Designing a minibinder against the chi subunit of DNA polymerase III

The site on this target, the chi subunit of DNA polymerase III from Burkholderiaceae, posed a problem of mixed chemistry. Aromatic and aliphatic side chains lay among arginines, histidines and a glutamine, so a binder had to cover nonpolar surface while leaving the neighboring polar groups with partners or access to water.

Target sequence: MTRIDFHTHVGIDAQRLNYACRLARKVYAAGETLCVIADDDLLRAFDAQLWTFSALDFIPHCRAEDAHATATPIILGAHGVDASAQQILLNLGTEIPPDFVRFTRLLEVVGAEEAQLHAARARYRFYRDRGYPIHMYQYSA

Starting binder, 81 residues: MKKLKKLSYDKDFDVLFLRFEDGKMVQYEIEDGKVSPQYRSYSEDDDDDDEEDENYVPPSTEEVKALLRENGADDILALIK

Here is the predicted structure of the unmutated complex.
Amino acid sequence: MTRIDFHTHVGIDAQRLNYACRLARKVYAAGETLCVIADDDLLRAFDAQLWTFSALDFIPHCRAEDAHATATPIILGAHGVDASAQQILLNLGTEIPPDFVRFTRLLEVVGAEEAQLHAARARYRFYRDRGYPIHMYQYSA
Amino acid sequence: MKKLKKLSYDKDFDVLFLRFEDGKMVQYEIEDGKVSPQYRSYSEDDDDDDEEDENYVPPSTEEVKALLRENGADDILALIK
Repeated sequence: MTRIDFHTHVGIDAQRLNYACRLARKVYAAGETLCVIADDDLLRAFDAQLWTFSALDFIPHCRAEDAHATATPIILGAHGVDASAQQILLNLGTEIPPDFVRFTRLLEVVGAEEAQLHAARARYRFYRDRGYPIHMYQYSA
Repeated sequence: MKKLKKLSYDKDFDVLFLRFEDGKMVQYEIEDGKVSPQYRSYSEDDDDDDEEDENYVPPSTEEVKALLRENGADDILALIK
């Protein structure tokens, strides 16, 4: 059963992107595979930031539509992307990922803005009511 | 016997966090006056790779109330029947 990790109150989008880069590095360092979902603008910002995140440690990643996606440990996509080869899903969006049950872990990265917290409370209740294990992480800057 | 290392409450999600000095951690949901354990783990490290410990029996509702009282968390205690 998918484990849900909620990282809450993670500042503004710049801080959320940095936090997501740290999670991606941790997943990669553990030898695991990750799919990151966001809307297109945020996904482009994440892609750019991940490329420069660690000057000493290259984190292999590509868009889900790239020819190399099946051999790449971290892929980036919009909702509905085929991520059947990835173990972990990271959600930067506000909607429930439709196929999250296929993953061993779902990482929710939620900002501190009221609109994001409001949407996240709805997703939290959805997972809770269905009996998914939820681990909450409170971000403090 | 159980000494709290950390106590916090997230009012946006109605979640009470209890971490004990022996490394045990429990997350409780507080809804409609009821305290329900949601997650329990053991970890030496507060923020990293907590694994769920199915064998850990979390503090009961009455034990939670006593811990809140002992630690001066009367505002949270008032949420529990």

Every verdict on binding came from a prediction about the interface, and the structures too were computed rather than measured.

In the starting model, the binder met the target with four strands and nearby loops. Its Phe13 lay between strand and helix residues of the target, its Glu29 and Glu31 paired with target Arg128, and an acidic loop reached target Arg3 and His135. A script chose the changes, and each step was compared with the current lead, the best design up to that point. All changes were made in the binder.

Step 1. The predicted effect of p.Phe13Met, p.Tyr39Trp and p.Asp50Leu on binding was strongly unfavorable. Binder loop residue Phe13 had packed against target Thr8, Ala120, Arg121, Tyr124 and Met136, while binder Tyr39 and Asp50 had each touched target His135 and hydrogen-bonded to Arg3. The variant could not be placed reliably, and no single change could be blamed. None was kept.

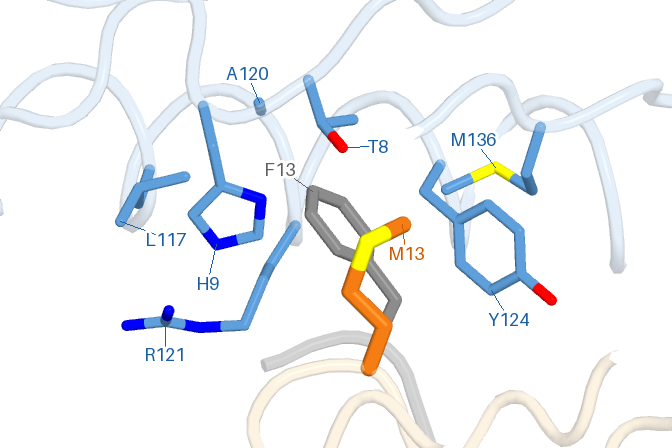
The binder's p.Phe13Met near target Thr8, Tyr124 and Met136, with the old side chain gray, the new one orange and target residues blue. In every panel, a dashed line is a polar contact in that particular model; the text follows the consensus of the predictions, so the two can differ.

Step 2. The p.Phe13Arg, p.Gln27Ser and p.Asp49His mutant was expected to bind far less avidly than the current lead, and was dropped. Binder Gln27, on the third strand, had hydrogen-bonded to the backbone of target Met136, whereas binder Asp49 had no lasting contact. No trustworthy pose emerged, but a charge in place of the ring or a serine too short to reach could each have been costly.

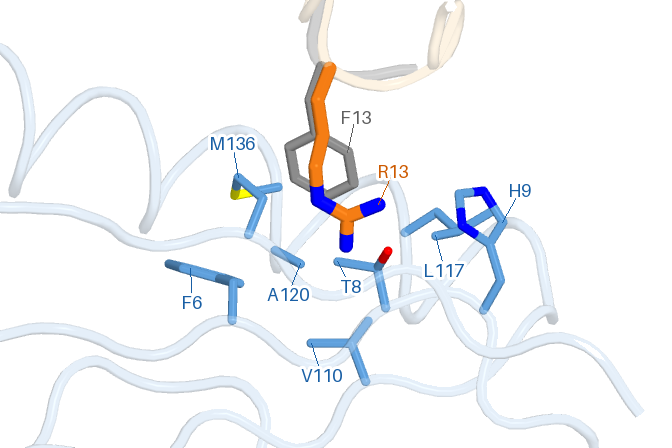
The binder's p.Phe13Arg among target Phe6, Thr8, Leu117 and Met136.

Step 3. With p.Ile76Val, the binder was predicted to hold the target about as firmly as before. Neither side chain, on the binder's second helix, made sustained contact with the target, so removing a carbon there apparently mattered little. Isoleucine stayed.

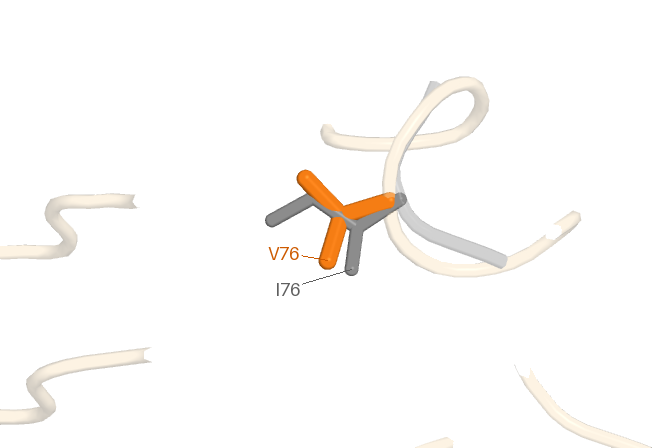
The binder's p.Ile76Val, with no target residue near enough to draw.

Step 4. The p.Gln38Trp variant showed poorer predicted binding and was set aside. On the binder's fourth strand, Gln38 had both rested against target Tyr124 and hydrogen-bonded to it. The variant's pose was uncertain, though a bulky, rigid indole may have been unable to take over the role of a slender amide.

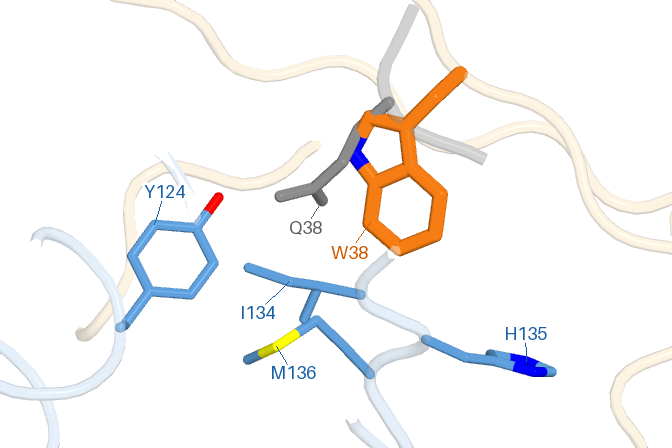
The binder's p.Gln38Trp beside target Tyr124, Ile134, His135 and Met136.

Step 5. Together, p.Val15Phe, p.Ser36Glu and p.Ile76Val had an unfavorable computed effect on binding, and were discarded. Binder Val15, on the second strand, had only grazed target Tyr124 and Met136, and the other two positions had no regular partners. Since p.Ile76Val alone had been neutral, suspicion fell on crowding by phenylalanine or on the new glutamate, with no dependable pose to decide between them.

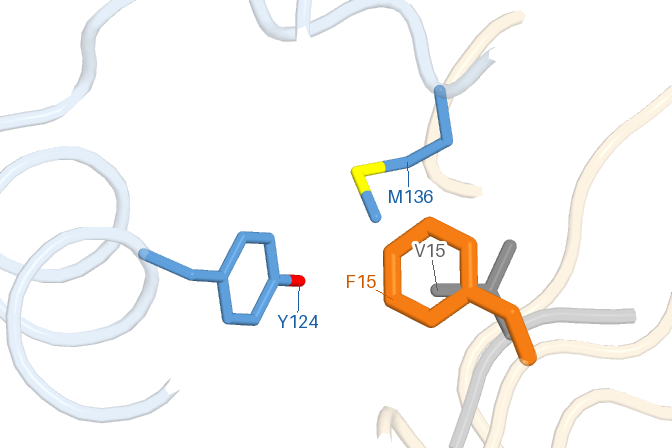
The binder's p.Val15Phe next to target Tyr124 and Met136.

Step 6. The p.Phe13Val, p.Val15Glu and p.Tyr39His mutant was predicted to bind much less avidly than the current lead, which stood. The changes shrank two aromatic side chains that had packed against the target and put a carboxylate near target Met136. Any of these might have hurt, and the variant found no well-defined placement.

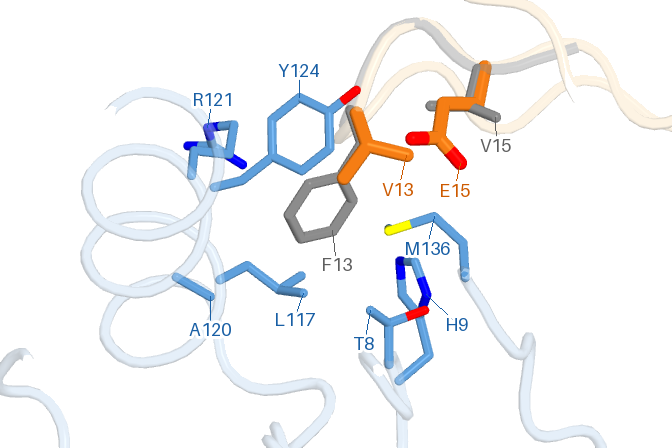
The binder's p.Phe13Val and p.Val15Glu near target Thr8, Arg121, Tyr124 and Met136.

Step 7. With p.Asp47Leu, the modelled binder held the target about as firmly as the current lead did. Asp47, in the binder's acidic loop, had merely brushed target Tyr137. Leucine instead lay against target Tyr19 and Arg22, and its backbone hydrogen-bonded to target Lys26. These new contacts brought no net benefit, and the change was not adopted.

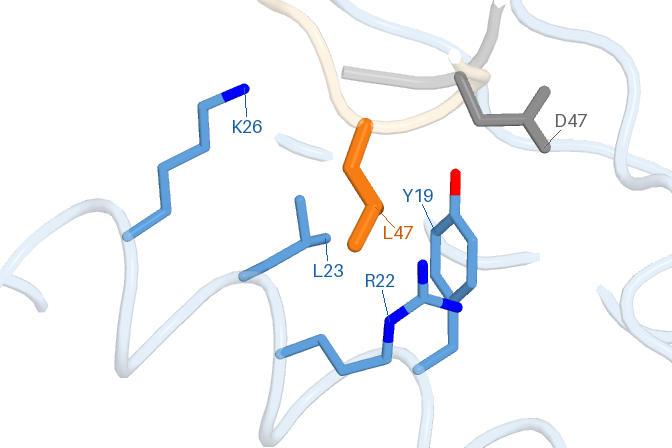
The binder's p.Asp47Leu by target Tyr19, Arg22, Leu23 and Lys26.

Step 8. The p.Phe13Leu variant showed far poorer predicted binding and was rejected. This change isolated the binder ring that had sat among target Thr8, Ala120, Arg121, Tyr124 and Met136, and without it the complex could not be modelled with confidence. Leucine is also hydrophobic, which suggested that this spot needed the size and flat face of an aromatic ring.

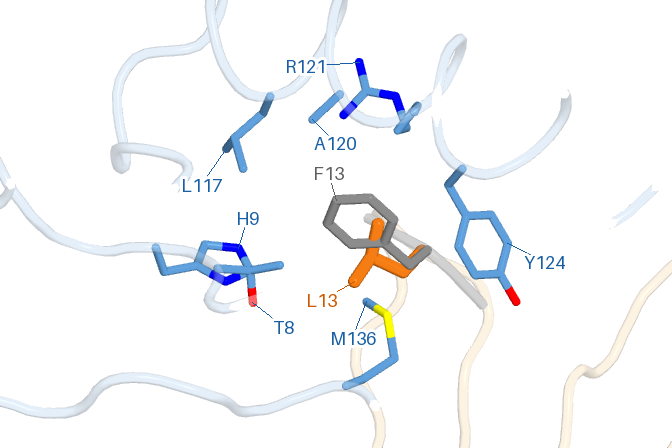
The binder's p.Phe13Leu amid target Thr8, Ala120, Arg121, Tyr124 and Met136.

Step 9. For p.Asp12Arg, the computed effect on binding was unfavorable, so aspartate remained. Binder loop residue Asp12 had hydrogen-bonded to target His9 and formed a salt bridge with target Arg121, although it also lay near the like charge of target Glu114. The new pose was unresolved, but repulsion between the incoming arginine and target Arg121 was a plausible cause.

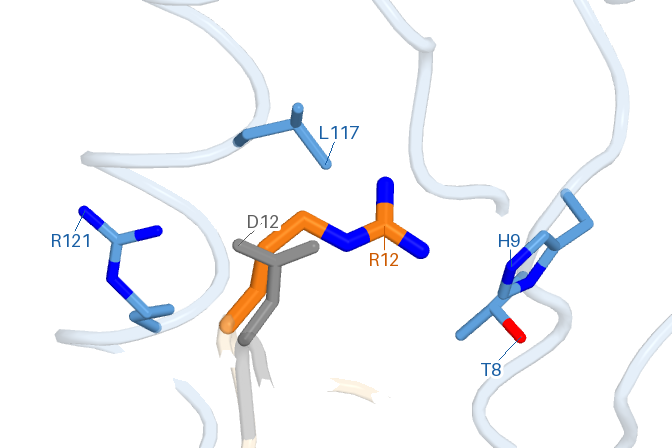
The binder's p.Asp12Arg near target Thr8, His9, Leu117 and Arg121.

Step 10. The p.Asp10Leu, p.Phe13Met and p.Phe17Ile mutant was expected to bind far less avidly than the current lead, and went no further. On the binder's first two strands, Asp10 had hydrogen-bonded to target Gln138, and Phe17 had covered target Met136 and Gln138. No reliable pose was obtained. Given step 8, losing the ring at binder position 13 might have sufficed, leaving the cost of the other changes unknown.

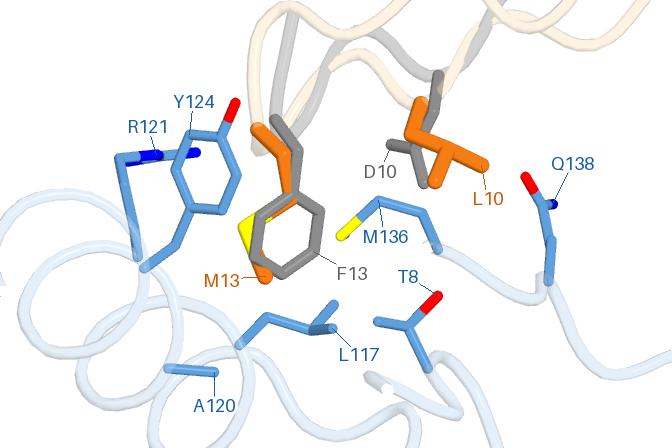
The binder's p.Phe13Met and p.Asp10Leu with target Thr8, Tyr124, Met136 and Gln138.

Step 11. With p.Gln27Glu, the binder was predicted to hold the target less firmly, and glutamine was retained. Binder Gln27 had lain against target His135 and Met136 and hydrogen-bonded to the latter's backbone. Glutamate has nearly the same shape, so its charge or its lack of a hydrogen-bond donor was the likely problem, although its placement was uncertain.

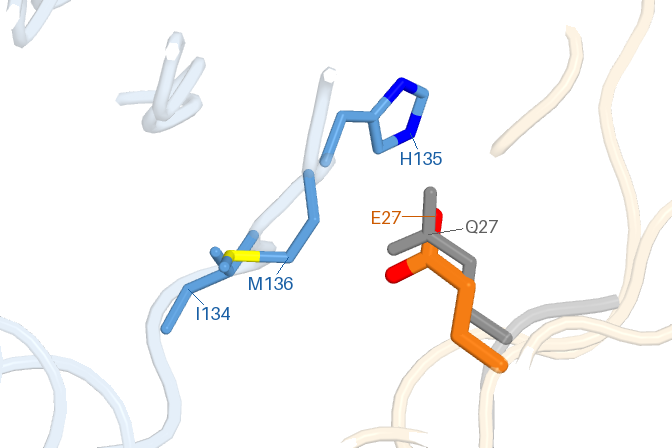
The binder's p.Gln27Glu alongside target Ile134, His135 and Met136.

Step 12. The p.Asp12Tyr variant showed essentially unchanged predicted binding and was not carried forward. Tyrosine gave up the salt bridge to target Arg121 but hydrogen-bonded to it through the backbone and packed against target Glu114, Leu117 and His118. Binder Asp14 gained salt bridges to target Arg121 and Arg125, while some packing on target His135 was lost. These trades apparently cancelled, so an acid at binder position 12 seemed dispensable.

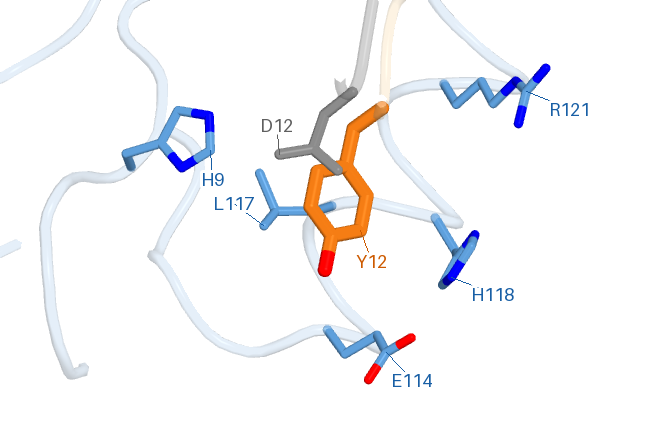
The binder's p.Asp12Tyr near target Glu114, Leu117, His118 and Arg121.

Step 13. The predicted effect of p.Phe13Tyr, p.Glu29Tyr and p.Asp48Tyr on binding was strongly favorable, and this variant became the current lead. Binder Tyr13 kept the old ring's contacts, reached target Phe6 and hydrogen-bonded to target Thr8. On the binder's third strand, Tyr29 replaced the salt bridge to target Arg128 with a hydrogen bond and lay against both Arg128 and Tyr124. Where binder Asp48 had scarcely met target Lys26, Tyr48 packed against target Lys26, Val27 and Arg105 and hydrogen-bonded to Glu32 and, through its backbone, to Arg105. A ring with a polar tip plausibly suited such mixed surfaces, but this step could not apportion the credit.

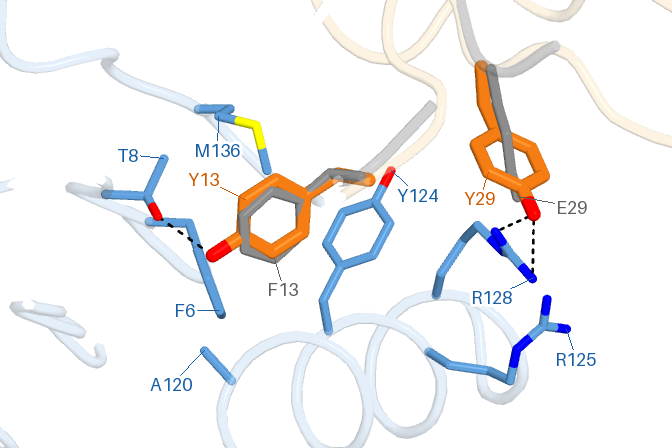
The binder's p.Phe13Tyr and p.Glu29Tyr with target Phe6, Thr8, Tyr124 and Arg128.

Step 14. The p.Pro37Val mutant was expected to bind more avidly than the current lead, and replaced it. Neither residue, on the binder's fourth strand, touched the target consistently, so direct contacts did not explain the gain. Valine favors strands and restores the backbone NH that proline lacks, which may have adjusted the sheet. Elsewhere, binder Asp12 and Tyr13 reached target Leu117 and binder Met25 regained target His135, while the Asp12 salt bridge was among the contacts lost.

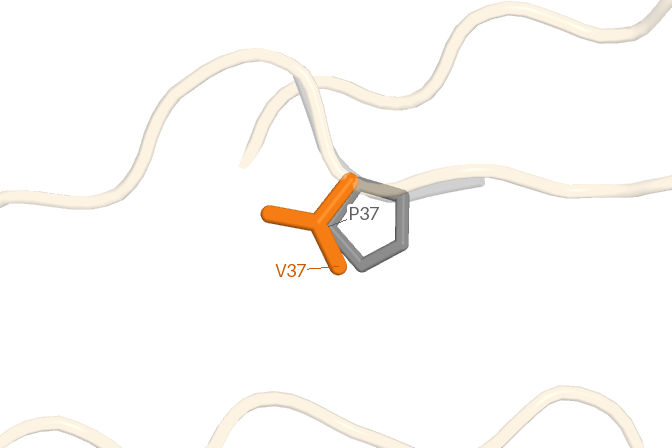
The binder's p.Pro37Val, with no target residue within drawing range.

Step 15. With p.Tyr48Asp, the binder held the target about as firmly in the prediction. Restoring aspartate to this loop exchanged contacts with target Lys26, Val27, Glu32, Ile88 and Arg105 for packing and a backbone hydrogen bond at target Tyr137. Binder Asp12 also recovered its salt bridge to target Arg121. Tyr48 stayed in the binder, though its extensive contacts seemed to offer little net advantage.

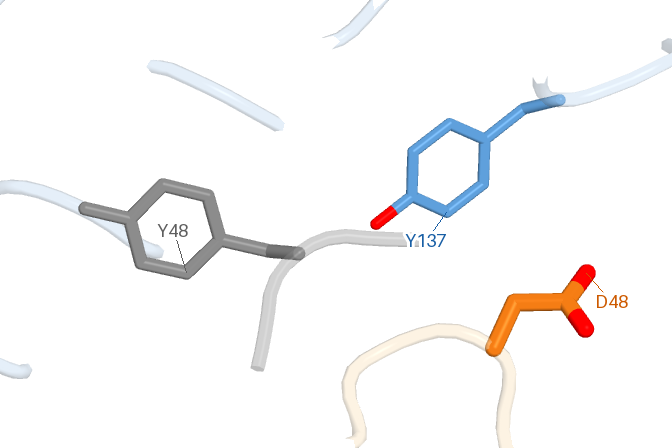
The binder's p.Tyr48Asp beside target Tyr137.

Step 16. The p.Gln27Ser, p.Tyr29Gln and p.Gln38Tyr variant showed much poorer computed binding and was abandoned. Binder Gln27 had hydrogen-bonded to target His135 and Met136, binder Tyr29 had leaned on target Arg128, and binder Gln38 had engaged target Tyr124 and Ile134. There was no credible pose and no way to separate the changes, but the loss agreed with steps 4 and 11, where each glutamine was replaced alone.

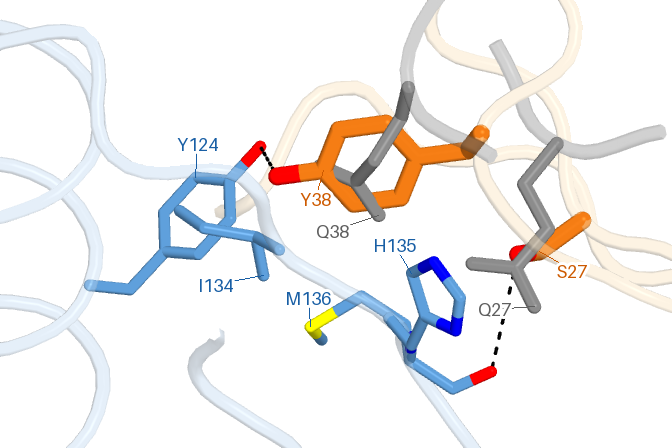
The binder's p.Gln38Tyr and p.Gln27Ser near target Tyr124, Ile134, His135 and Met136.

Step 17. For p.Tyr39Trp, the predicted effect on binding was favorable, and the change joined the current lead. On the binder's fourth strand, Tyr39 had packed against target Arg3 and His135 and hydrogen-bonded to Arg3. Tryptophan kept that packing, extended it to target Ile134 and hydrogen-bonded to His135 instead. Its broader ring probably covered this stretch of target strand better. The same change had been part of step 1, where its companions may have masked any benefit.

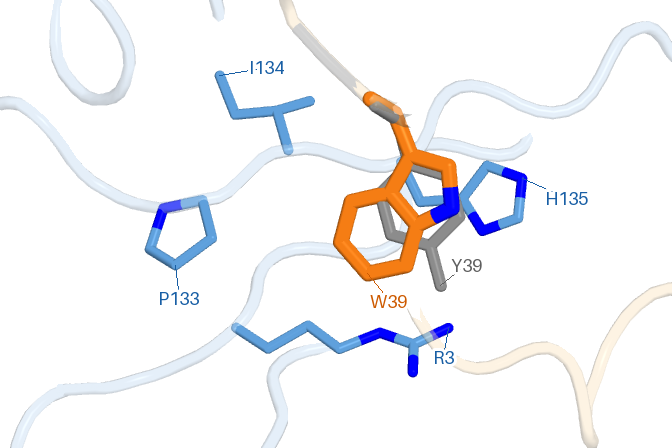
The binder's p.Tyr39Trp by target Arg3, Pro133, Ile134 and His135.

Step 18. The p.Tyr48Asp mutant, now in a binder carrying Trp39, was expected to bind much as the current lead did. Aspartate lost the contacts with target Lys26, Val27, Glu32 and Arg105 and only skimmed target His135 and Tyr137. Polar links from binder Asp10, Asp12 and Tyr13 to target Gln138, Arg121 and Thr8, respectively, returned and perhaps compensated. Tyrosine was again retained.

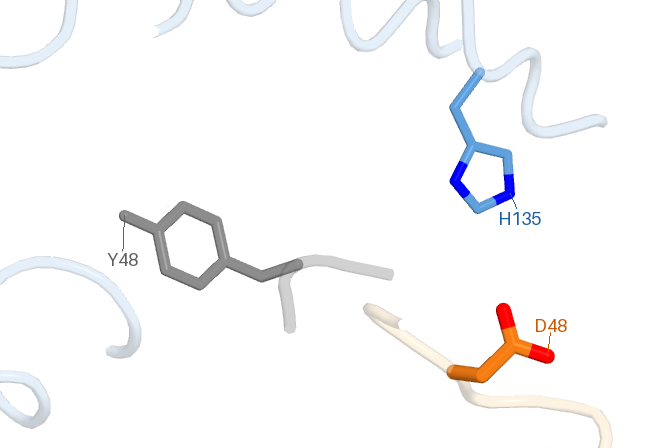
The binder's p.Tyr48Asp near target His135.

Step 19. With p.Tyr29Glu, the binder was predicted to hold the target less firmly, so the reversal was not kept. Glutamate still packed against target Arg128 and restored the salt bridge to it, while binder Asp12 and Tyr13 left target Leu117. Those distant shifts had also appeared in the neutral step 18, which suggested that the loss was local and that a ring against this arginine was worth more than an opposite charge.

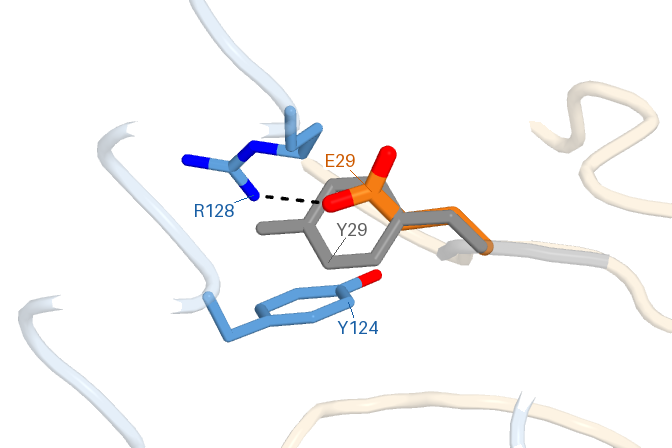
The binder's p.Tyr29Glu next to target Tyr124 and Arg128.

The best design overall came from step 17 and carried p.Phe13Tyr, p.Glu29Tyr, p.Pro37Val, p.Tyr39Trp and p.Asp48Tyr. Its predicted binding was far better than that of the start, and its interface was modelled with confidence.

Final sequence: MKKLKKLSYDKDYDVLFLRFEDGKMVQYYIEDGKVSVQWRSYSEDDDYDDEEDENYVPPSTEEVKALLRENGADDILALIK

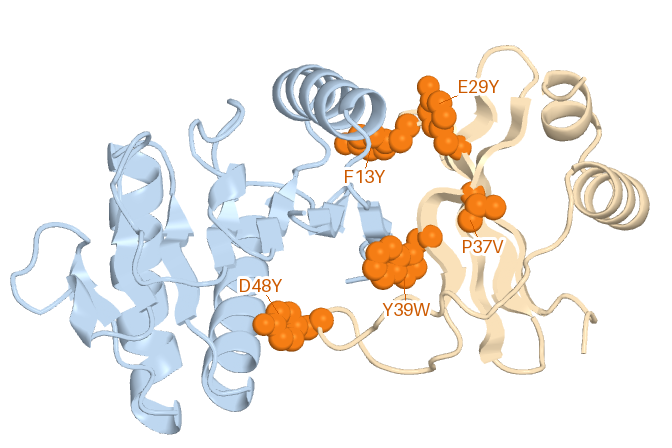
The whole final complex, with the target pale blue, the binder pale orange and side chains that differ from the start as orange spheres.

For this target, the predictions favored above all an aromatic ring at binder position 13, seated among target Thr8, Ala120, Arg121, Tyr124 and Met136. Tyrosine served there, although its advantage over phenylalanine was never isolated and its hydrogen bond to Thr8 was absent from the final model. They also favored tyrosine at binder position 29 against target Arg128, tryptophan at 39 against target Arg3, Ile134 and His135, and glutamines at 27 and 38 to hydrogen-bond with the target's Met136 backbone and Tyr124. Valine was preferred to proline at binder position 37, possibly for the sake of the strand. Binder positions 47, 48 and 76 tolerated the alternatives tried, and position 12 accepted aspartate or tyrosine.

The predictions argued against giving the binder arginine at 12, glutamate at 27 or 29, or tryptophan at 38. Most consistently, they disfavored removing the ring at 13, since every variant that lacked it, including the lone leucine change, fared far worse.